A binding site made of β-strands poses a chemical problem. Its nonpolar side chains gain from being covered, but the charged groups and exposed backbone among them need new partners when water is displaced. The target here, a DUF1579 domain-containing protein from Micromonosporaceae, offers such a mixture of methionines, aromatic rings and acidic residues, bordered by loops.

The target sequence is MIERLEPLVGRWRSSGRTVDGMQIAGTDAYEWFPGRGFLVHHVDVRMGEDRVRAIELIGDPDPTDGGRLRMRAFDGQGWYGEMRASVDEAGVWTFAGDTMRATLTIDPDGKTMAAKWKRSTDGATWVDWMDMEFAREA

The starting binder, a 76-residue minibinder with three helices, is LSKEEKREARRLAREAIREELGNNIPYPLVMYFVHFFIKIVRELLKKGSGKSKEEIIEEALEKFKEYLREYKRKRR

In silico complex, binder last:
């Protein structure tokens, strides 16, 4: 499963918005950490007027959880979150946490990808939250 | 709101989030909450009033903390 992350590798121009009008723009970059046990995701975006810089480590498959990858994210202000990642036969990624979840679709040419995020307060009701688009930089 | 006032308001929002919910909150959700707080402040400013900006921010902060407590309660 972890090798299925290869299409994400690179630098992406990111844009999106939330359903309540907050704009998101910046860059997302993915690179293998030496040893290829983790993909490192670098976030440098503005979410509204706030600049967010974050690092996320994706890997560490959990054999007790169908081999889903662990996603551990840390931002520059000390916030921490976890999600789990899986991918289907069609190459669609699902990211799932307690309060957030998304699908990520990567175009077959590897030049664009899109994510649709939902959020939940109670873990049972999930509402549309944020749509993101990513273009691989020339 | 001036640039500096917005920075302070965002800082107050983050402080409230940390106080009410702790640090184990994904950063995108934190930014969503901060954005929500700024919207509360803007709405209260639009109503006009004889209130100072400081009084409006305090009122907004109380409404925001109430929202965060309800959020926490629903999460259990």
């Amino acid at each position: 499963m972890i090798e299925r992350l290869e299409p994400l590798v690179g630098r992406w121009r990111s844009s999106g918005r939330t359903v309540d009008g907050m704009q998101i723009a910046g860059t997302d970059a993915y690179e293998w950490f030496p040893g290829r046990g983790f993909l490192v995701h670098h976030v440098d975006v503005r979410m509204g007027e706030d600049r967010v810089r974050a690092i996320e480590l994706i890997g560490d498959p959990d054999p007790t959880d169908g081999g889903r990858l662990r996603m551990r994210a840390f931002d520059g202000q000390g916030w921490y979150g976890e999600m789990r990642a899986s991918v289907d036969e069609a190459g669609v990624w699902t990211f799932a946490g307690d309060t957030m979840r998304a699908t990520l679709t990567i175009d077959p040419d590897g030049k664009t990808m899109a994510a649709k995020w939902k959020r939940s307060t109670d873990g049972a009701t999930w509402v549309d939250w944020m749509d993101m688009e990513f273009a691989r930089e020339a | 709101l001036s640039k500096e006032e917005k920075r302070e308001a965002r800082r107050l929002a983050r402080e409230a989030i940390r106080e009410e919910l702790g640090n184990n909150i994904p950063y995108p959700l934190v930014m969503y909450f901060v954005h929500f707080f700024i919207k509360i402040v803007r709405e209260l400013l639009k109503k006009g009033s004889g209130k100072s900006k400081e009084e409006i921010i305090e009122e907004a902060l109380e409404k925001f903390k109430e929202y965060l407590r309800e959020y926490k309660r629903k999460r259990r």

Every structure and every effect on binding described here is computed by prediction, and none is measured. Each design edits the working design, meaning the best so far, and is compared with it.

## Design 1: L29S

L29, in the binder's second helix, rests against the target's T99. With serine there, the modelled interface deteriorates, and the edit is dropped. S29 hydrogen-bonds to T99, but the binder's P26 and P28 lose touch with the target's M100 and W129, respectively. The new bond probably cannot repay the lost nonpolar packing.

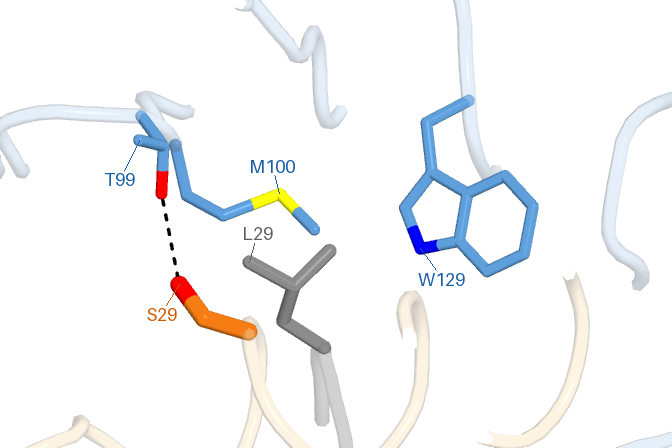
L29S near the target's T99, M100 and W129, with the old side chain gray, the new one orange and target residues blue. In every panel, a dashed line is a polar contact in that particular model; the text counts only contacts that most of the models share.

## Design 2: R18L and I25V

R18, in the first helix, lies against the target's W79 and hydrogen-bonds to the backbone of its Q77. I25, in the following loop, pairs backbone to backbone with the target's Y80. The modelled interface holds steady, and neither edit is kept. Both new side chains touch W79 and the backbone pairing survives, so the bond to Q77 appears dispensable in this combination.

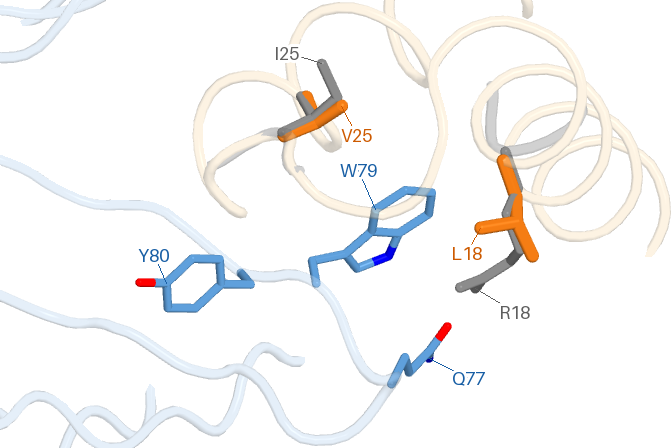
R18L and I25V beside the target's Q77, W79 and Y80.

## Design 3: R14D

R14, in the first helix, only grazes the target's D50, Q77 and W79. Reversing its charge leaves the modelled interface essentially unchanged, so arginine stays. D14 touches W79, while the binder's R10 and R42 lose their salt bridges to the target's E49. Those charge pairs may contribute little, as is common where water competes for them.

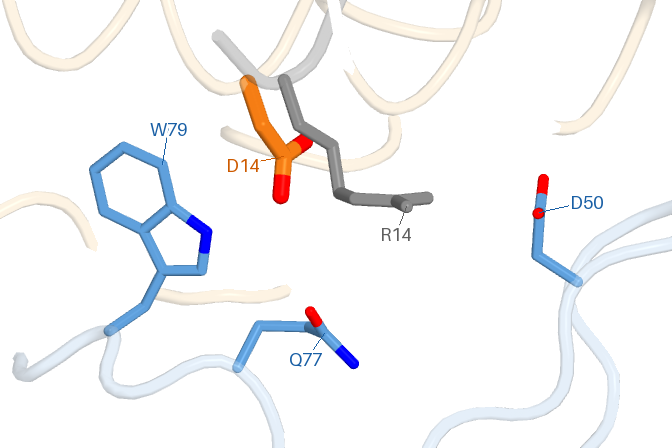
R14D with the target's D50, Q77 and W79.

## Design 4: V34N and R75M

V34, in the second helix, brushes the target's D50, and R75, in the third, scarcely reaches its T99 and T121. The modelled interface neither improves nor deteriorates, and the pair is set aside. N34 hydrogen-bonds to D50, and M75 settles against T99 and the target's loop from T121 to G123. Either both edits matter little or their effects cancel.

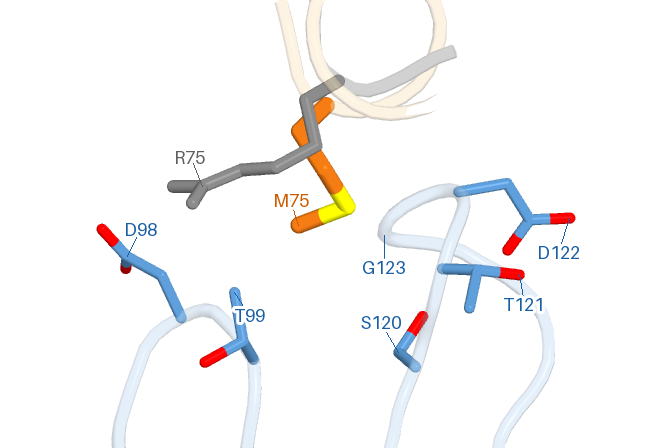
R75M beside the target's D98, T99 and S120 to G123.

## Design 5: R75M

Now the binder's R75, with its faint contact to the target's T99 and T121, is changed alone. The modelled interface improves, and M75 enters the working design. Methionine fits against the target's T99, S120, D122 and G123, probably because a flexible, uncharged chain can cover this loop without shedding tightly held water. By comparison, V34N seems to have cancelled the gain in design 4, despite its hydrogen bond.

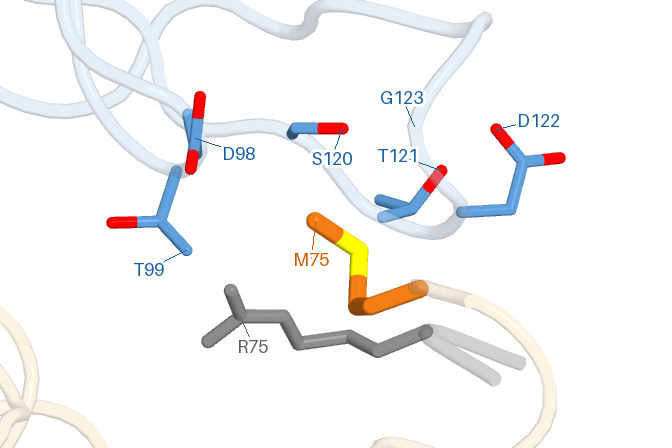
R75M against the target's T99 and the stretch from S120 to G123.

## Design 6: M31K and Y32D

Both positions are in the second helix. M31 contacts the target's M47, D50 and V52, while Y32 lies on its W129 and R119 and hydrogen-bonds to the latter. The modelled interface deteriorates, so both edits are discarded. K31 forms a salt bridge with D50 and D32 with R119, but the binder's K6 and R10 lose theirs. Placing charges among nonpolar groups may cost more than the pairing returns, though the blame cannot be divided here.

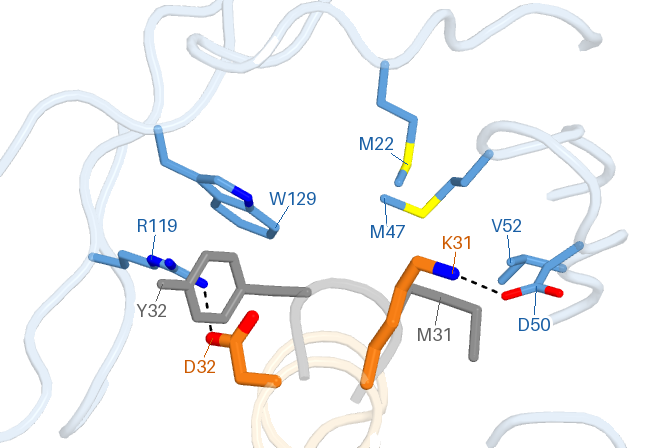
M31K and Y32D among the target's M22, M47, D50, V52, R119 and W129.

## Design 7: P26F and Y71S

P26, just before the second helix, touches the target's M100. Y71, in the third helix, now only skims its T99, S120 and T121. A large deterioration of the modelled interface follows, and neither edit is retained. F26 reaches the target's A73, G81 and M83 as well as M100, but the binder's Y27 loses the target's M47 and its L29 loses T99. The bulky ring may unseat the helix, although Y71S could also contribute.

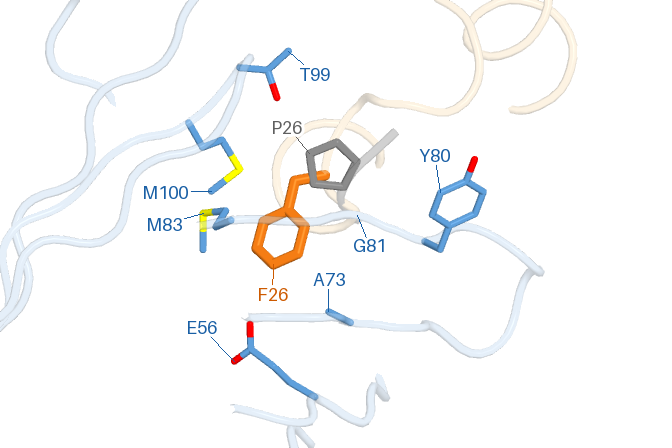
P26F near the target's A73, G81, M83 and M100.

## Design 8: R18K and M75H

The binder's R18 meets the target's Q77 and W79, and its M75 covers T99, S120, D122 and G123. No real change appears in the modelled interface, and the working design stands. K18 keeps only the W79 contact. H75 lies along the target's loop, hydrogen-bonding to S120 and the G123 backbone, which suggests that a polar ring can also serve there.

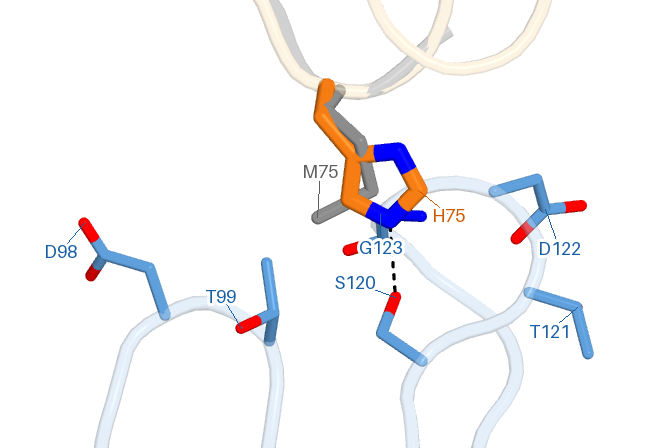
M75H with the target's T99 and S120 to G123.

## Design 9: H35N and K39V

Further along the second helix, H35 leans on the target's M22, and K39 is just within reach of its D20. The modelled interface deteriorates, and the edits are dropped. Neither shorter side chain holds a steady contact with the target. Uncovering M22 is a plausible cause, though neither edit is tested alone.

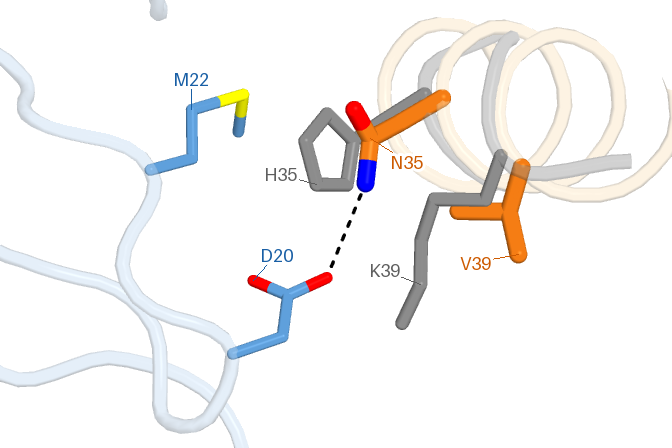
H35N and K39V opposite the target's D20 and M22.

## Design 10: R7E and H35Y

R7, in the first helix, has no lasting target contact, while the binder's H35 rests on the target's M22. Here the modelled interface improves, and both edits join M75 in the working design. E7 still has no steady partner. Y35 covers the target's M22 and D20 and hydrogen-bonds to the D20 backbone, while the binder's Y32 gains the target's T18 and gives up its bond to R119. Tyrosine's longer reach is the likelier explanation, but an indirect effect of E7 remains possible.

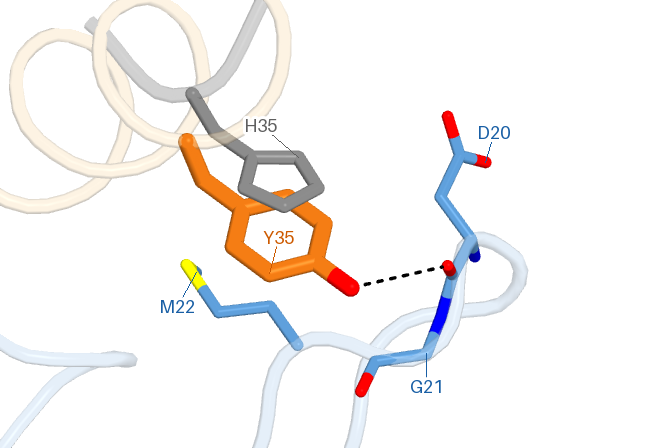
H35Y beside the target's D20, G21 and M22.

## Design 11: I25R

The binder's loop residue I25 pairs through its backbone with the target's Y80. With arginine in its place, the modelled interface deteriorates sharply, so isoleucine stays. The backbone bond remains and the binder's M75 merely loses the target's G123, so the contacts do not explain the drop. Since valine was tolerated in design 2, a branched nonpolar side chain may be needed to hold the loop in shape.

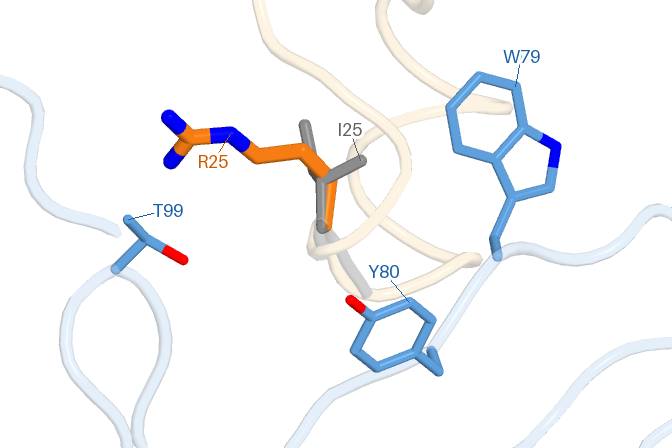
I25R near the target's W79, Y80 and T99.

## Design 12: R14K and M31A

In the working design, the binder's R14 now forms a salt bridge with the target's D50 and lies against W79. Its M31 touches the target's M47, D50, V52 and W79. The modelled interface stays about level, and neither edit is adopted. K14 preserves arginine's contacts, whereas A31 keeps only M47, a hint that methionine's bulk is not essential.

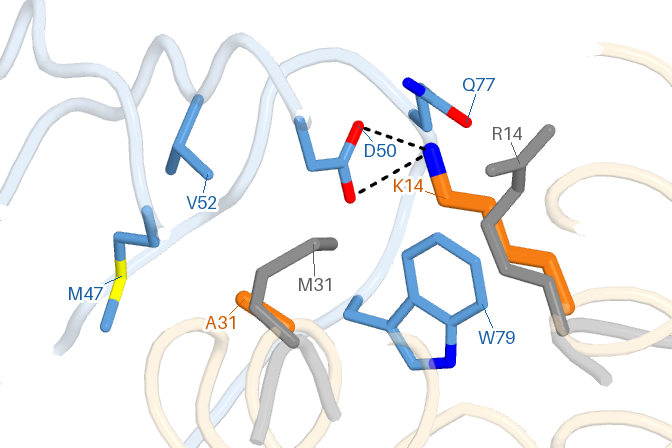
R14K and M31A with the target's M47, D50, V52, Q77 and W79.

## Design 13: M31A

This design changes only the binder's M31, which spans the target's M47, D50, V52 and W79. Again the modelled interface is much the same, and methionine is retained. A31 touches just M47, so the other contacts seem to add little. The trouble in design 6 therefore probably came from introducing charge or losing Y32, more than from removing methionine.

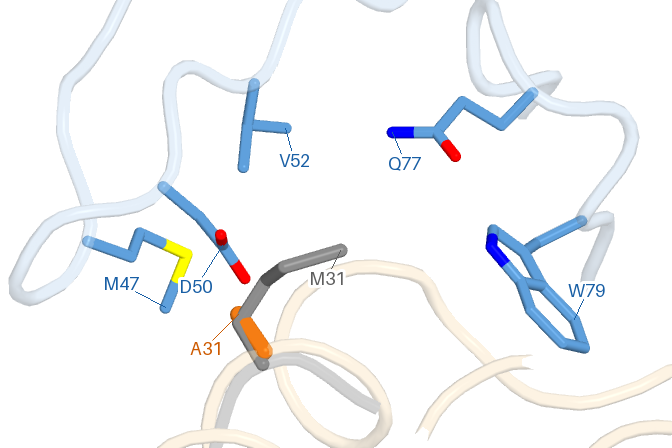
M31A facing the target's M47, D50, V52 and W79.

## Design 14: I25R and P28W

The binder's I25 is backbone-paired with the target's Y80, and P28, in the first turn of the second helix, contacts the target's M47 and M100. The modelled interface deteriorates severely, and both edits are rejected. R25 keeps the pairing and W28 reaches the target's M83, M100 and W129, but the binder's P26 and Y32 lose contacts. I25R alone already causes a large drop, so we can say only that tryptophan does not rescue it.

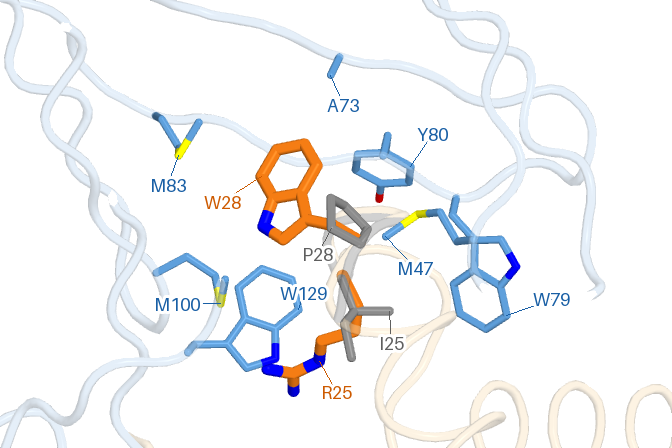
I25R and P28W among the target's M47, Y80, M83, M100 and W129.

## Design 15: R14K

The binder's R14, paired with the target's D50 and resting on W79, is changed by itself. The modelled interface shows no appreciable change, so arginine remains. Lysine makes the same contacts. With aspartate also tolerated earlier, this position appears to depend little on charge.

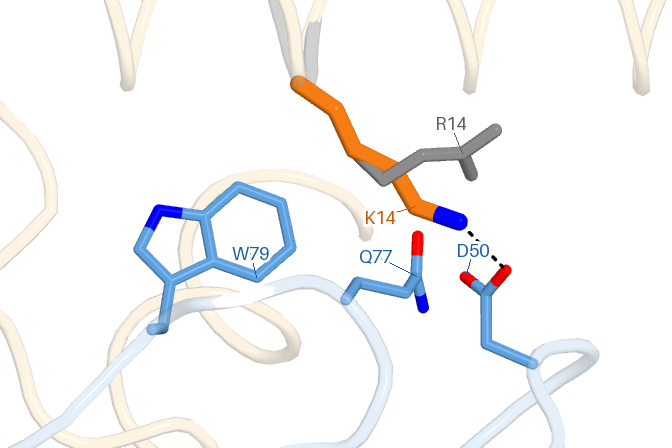
R14K beside the target's D50, Q77 and W79.

## Design 16: Y27P and K74A

Y27 opens the binder's second helix and nestles among the target's V43, M47, V52, A54 and D75. K74, in the third helix, touches the target's D122. The modelled interface deteriorates greatly, and the pair is discarded. A74 still meets D122, but P27 contacts only the target's D75 and Y80. Vacating the nonpolar patch is the probable cause, although Y27P is not tested alone.

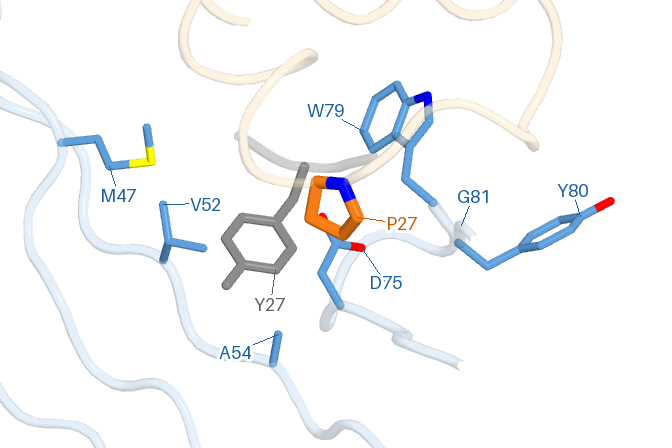
Y27P with the target's M47, V52, A54, D75 and Y80.

## Design 17: R14L and V30I

The binder's R14 and its second-helix residue V30 both touch the target's W79, and R14 also pairs with D50. These edits make the modelled interface deteriorate, and neither is kept. L14 loses the salt bridge and barely reaches W79, while I30 stays against the ring. Because aspartate was tolerated at position 14, the lost charge is an incomplete explanation. The larger I30 may crowd W79, but that is uncertain.

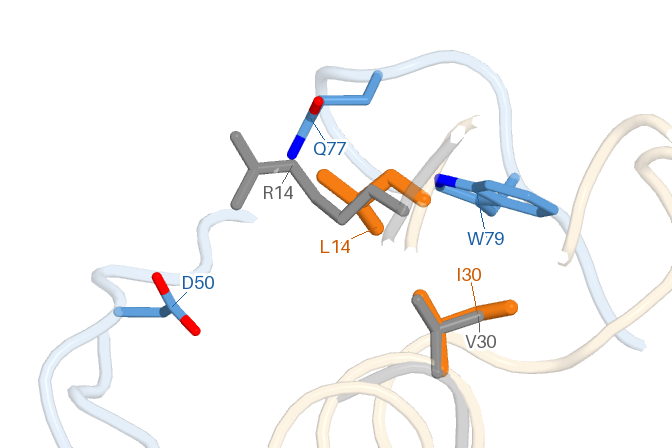
R14L and V30I around the target's D50, Q77 and W79.

## Design 18: R18L and P26W

The binder's R18 contacts the target's Q77 and W79, and its P26 sits on M100. The result is a steep deterioration of the modelled interface, so the working design is unchanged. L18 keeps W79, and W26 spreads over the target's A73, G81, E82, M83 and M100. Meanwhile the binder's N23 and N24 lose their packing against the target's Y80, and its Y27 loses M47. R18L was tolerated in design 2, so suspicion falls on the large ring at position 26, as in design 7.

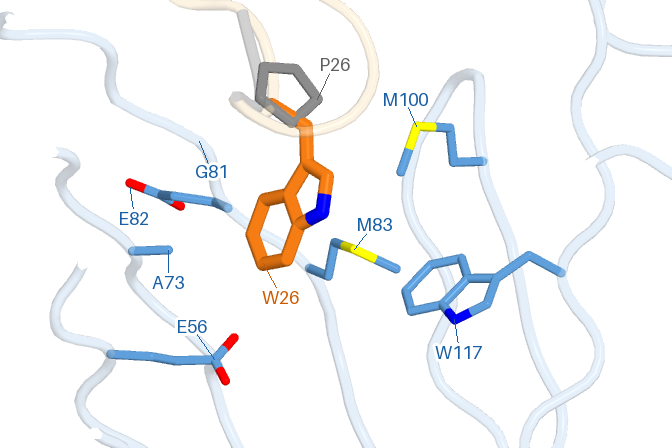
P26W near the target's A73, G81, E82, M83 and M100.

## Design 19: L29I and Y32D

The binder's L29 touches the target's T99. Its Y32 now covers the target's T18, D20, M22, R119 and W129 and hydrogen-bonds to D20. On balance the modelled interface is unmoved, and neither edit is carried forward. I29 extends its contacts to the target's M100, R119 and W129. D32 forms a salt bridge with R119 and a hydrogen bond with W129, but sits near the like charge of D20, and the binder's Y35 loses its bond to that residue. Gains and losses may cancel.

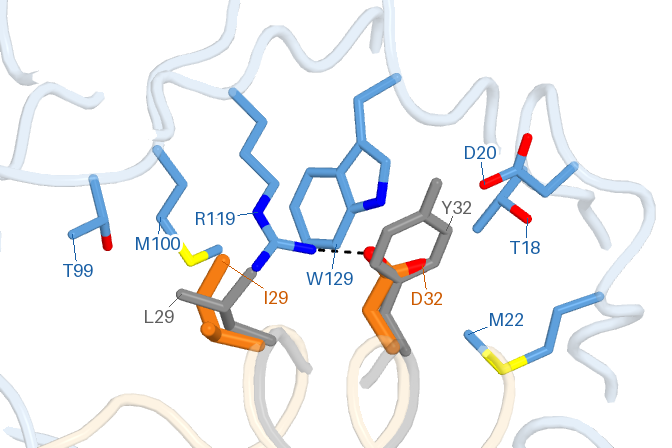
L29I and Y32D among the target's T18, D20, M22, T99, M100, R119 and W129.

## What the target asks of a binder

The best design overall is design 10, carrying R7E, H35Y and R75M. Its modelled interface is greatly improved over the start and is predicted with confidence.

Its sequence is LSKEEKEEARRLAREAIREELGNNIPYPLVMYFVYFFIKIVRELLKKGSGKSKEEIIEEALEKFKEYLREYKRKMR

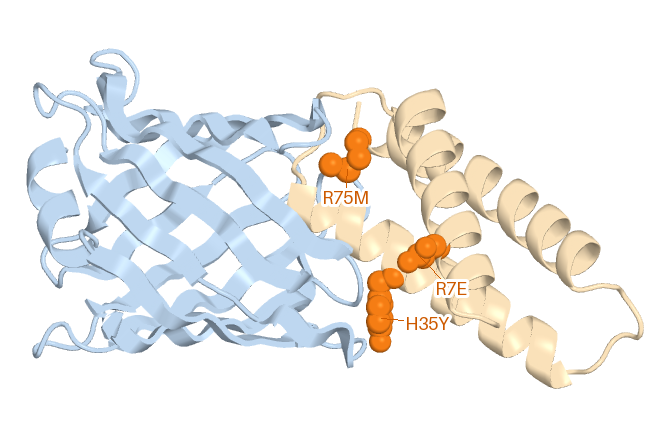
The final complex, with the target pale blue, the binder pale orange and side chains that differ from the start as orange spheres.

The predictions favor preserving the binder's loop and the start of its second helix. N23 and I25 pair with the backbone of the target's Y80, and position 25 suits isoleucine or valine. Proline at 26 and tyrosine at 27 appear to seat the helix against the target's M100 and the patch around M47 and V52. A nonpolar side chain is preferred at 29, beside the target's T99.

Around this center, the predictions favor tyrosine at binder position 35, covering the target's D20 and M22, and methionine or perhaps histidine at 75, along the target's S120 to G123. Binder positions 14 and 18 accept several substitutions, 31 can shrink to alanine, and 32 tolerates aspartate when accompanied by I29.

The predictions argue against arginine at binder position 25 and serine at 29. Less certainly, because the edits came in pairs, they disfavor large rings at 26, proline at 27, paired charges at 31 and 32, and asparagine at 34 or 35. Above all, they favor keeping the central packing intact over trading it for a new hydrogen bond or salt bridge.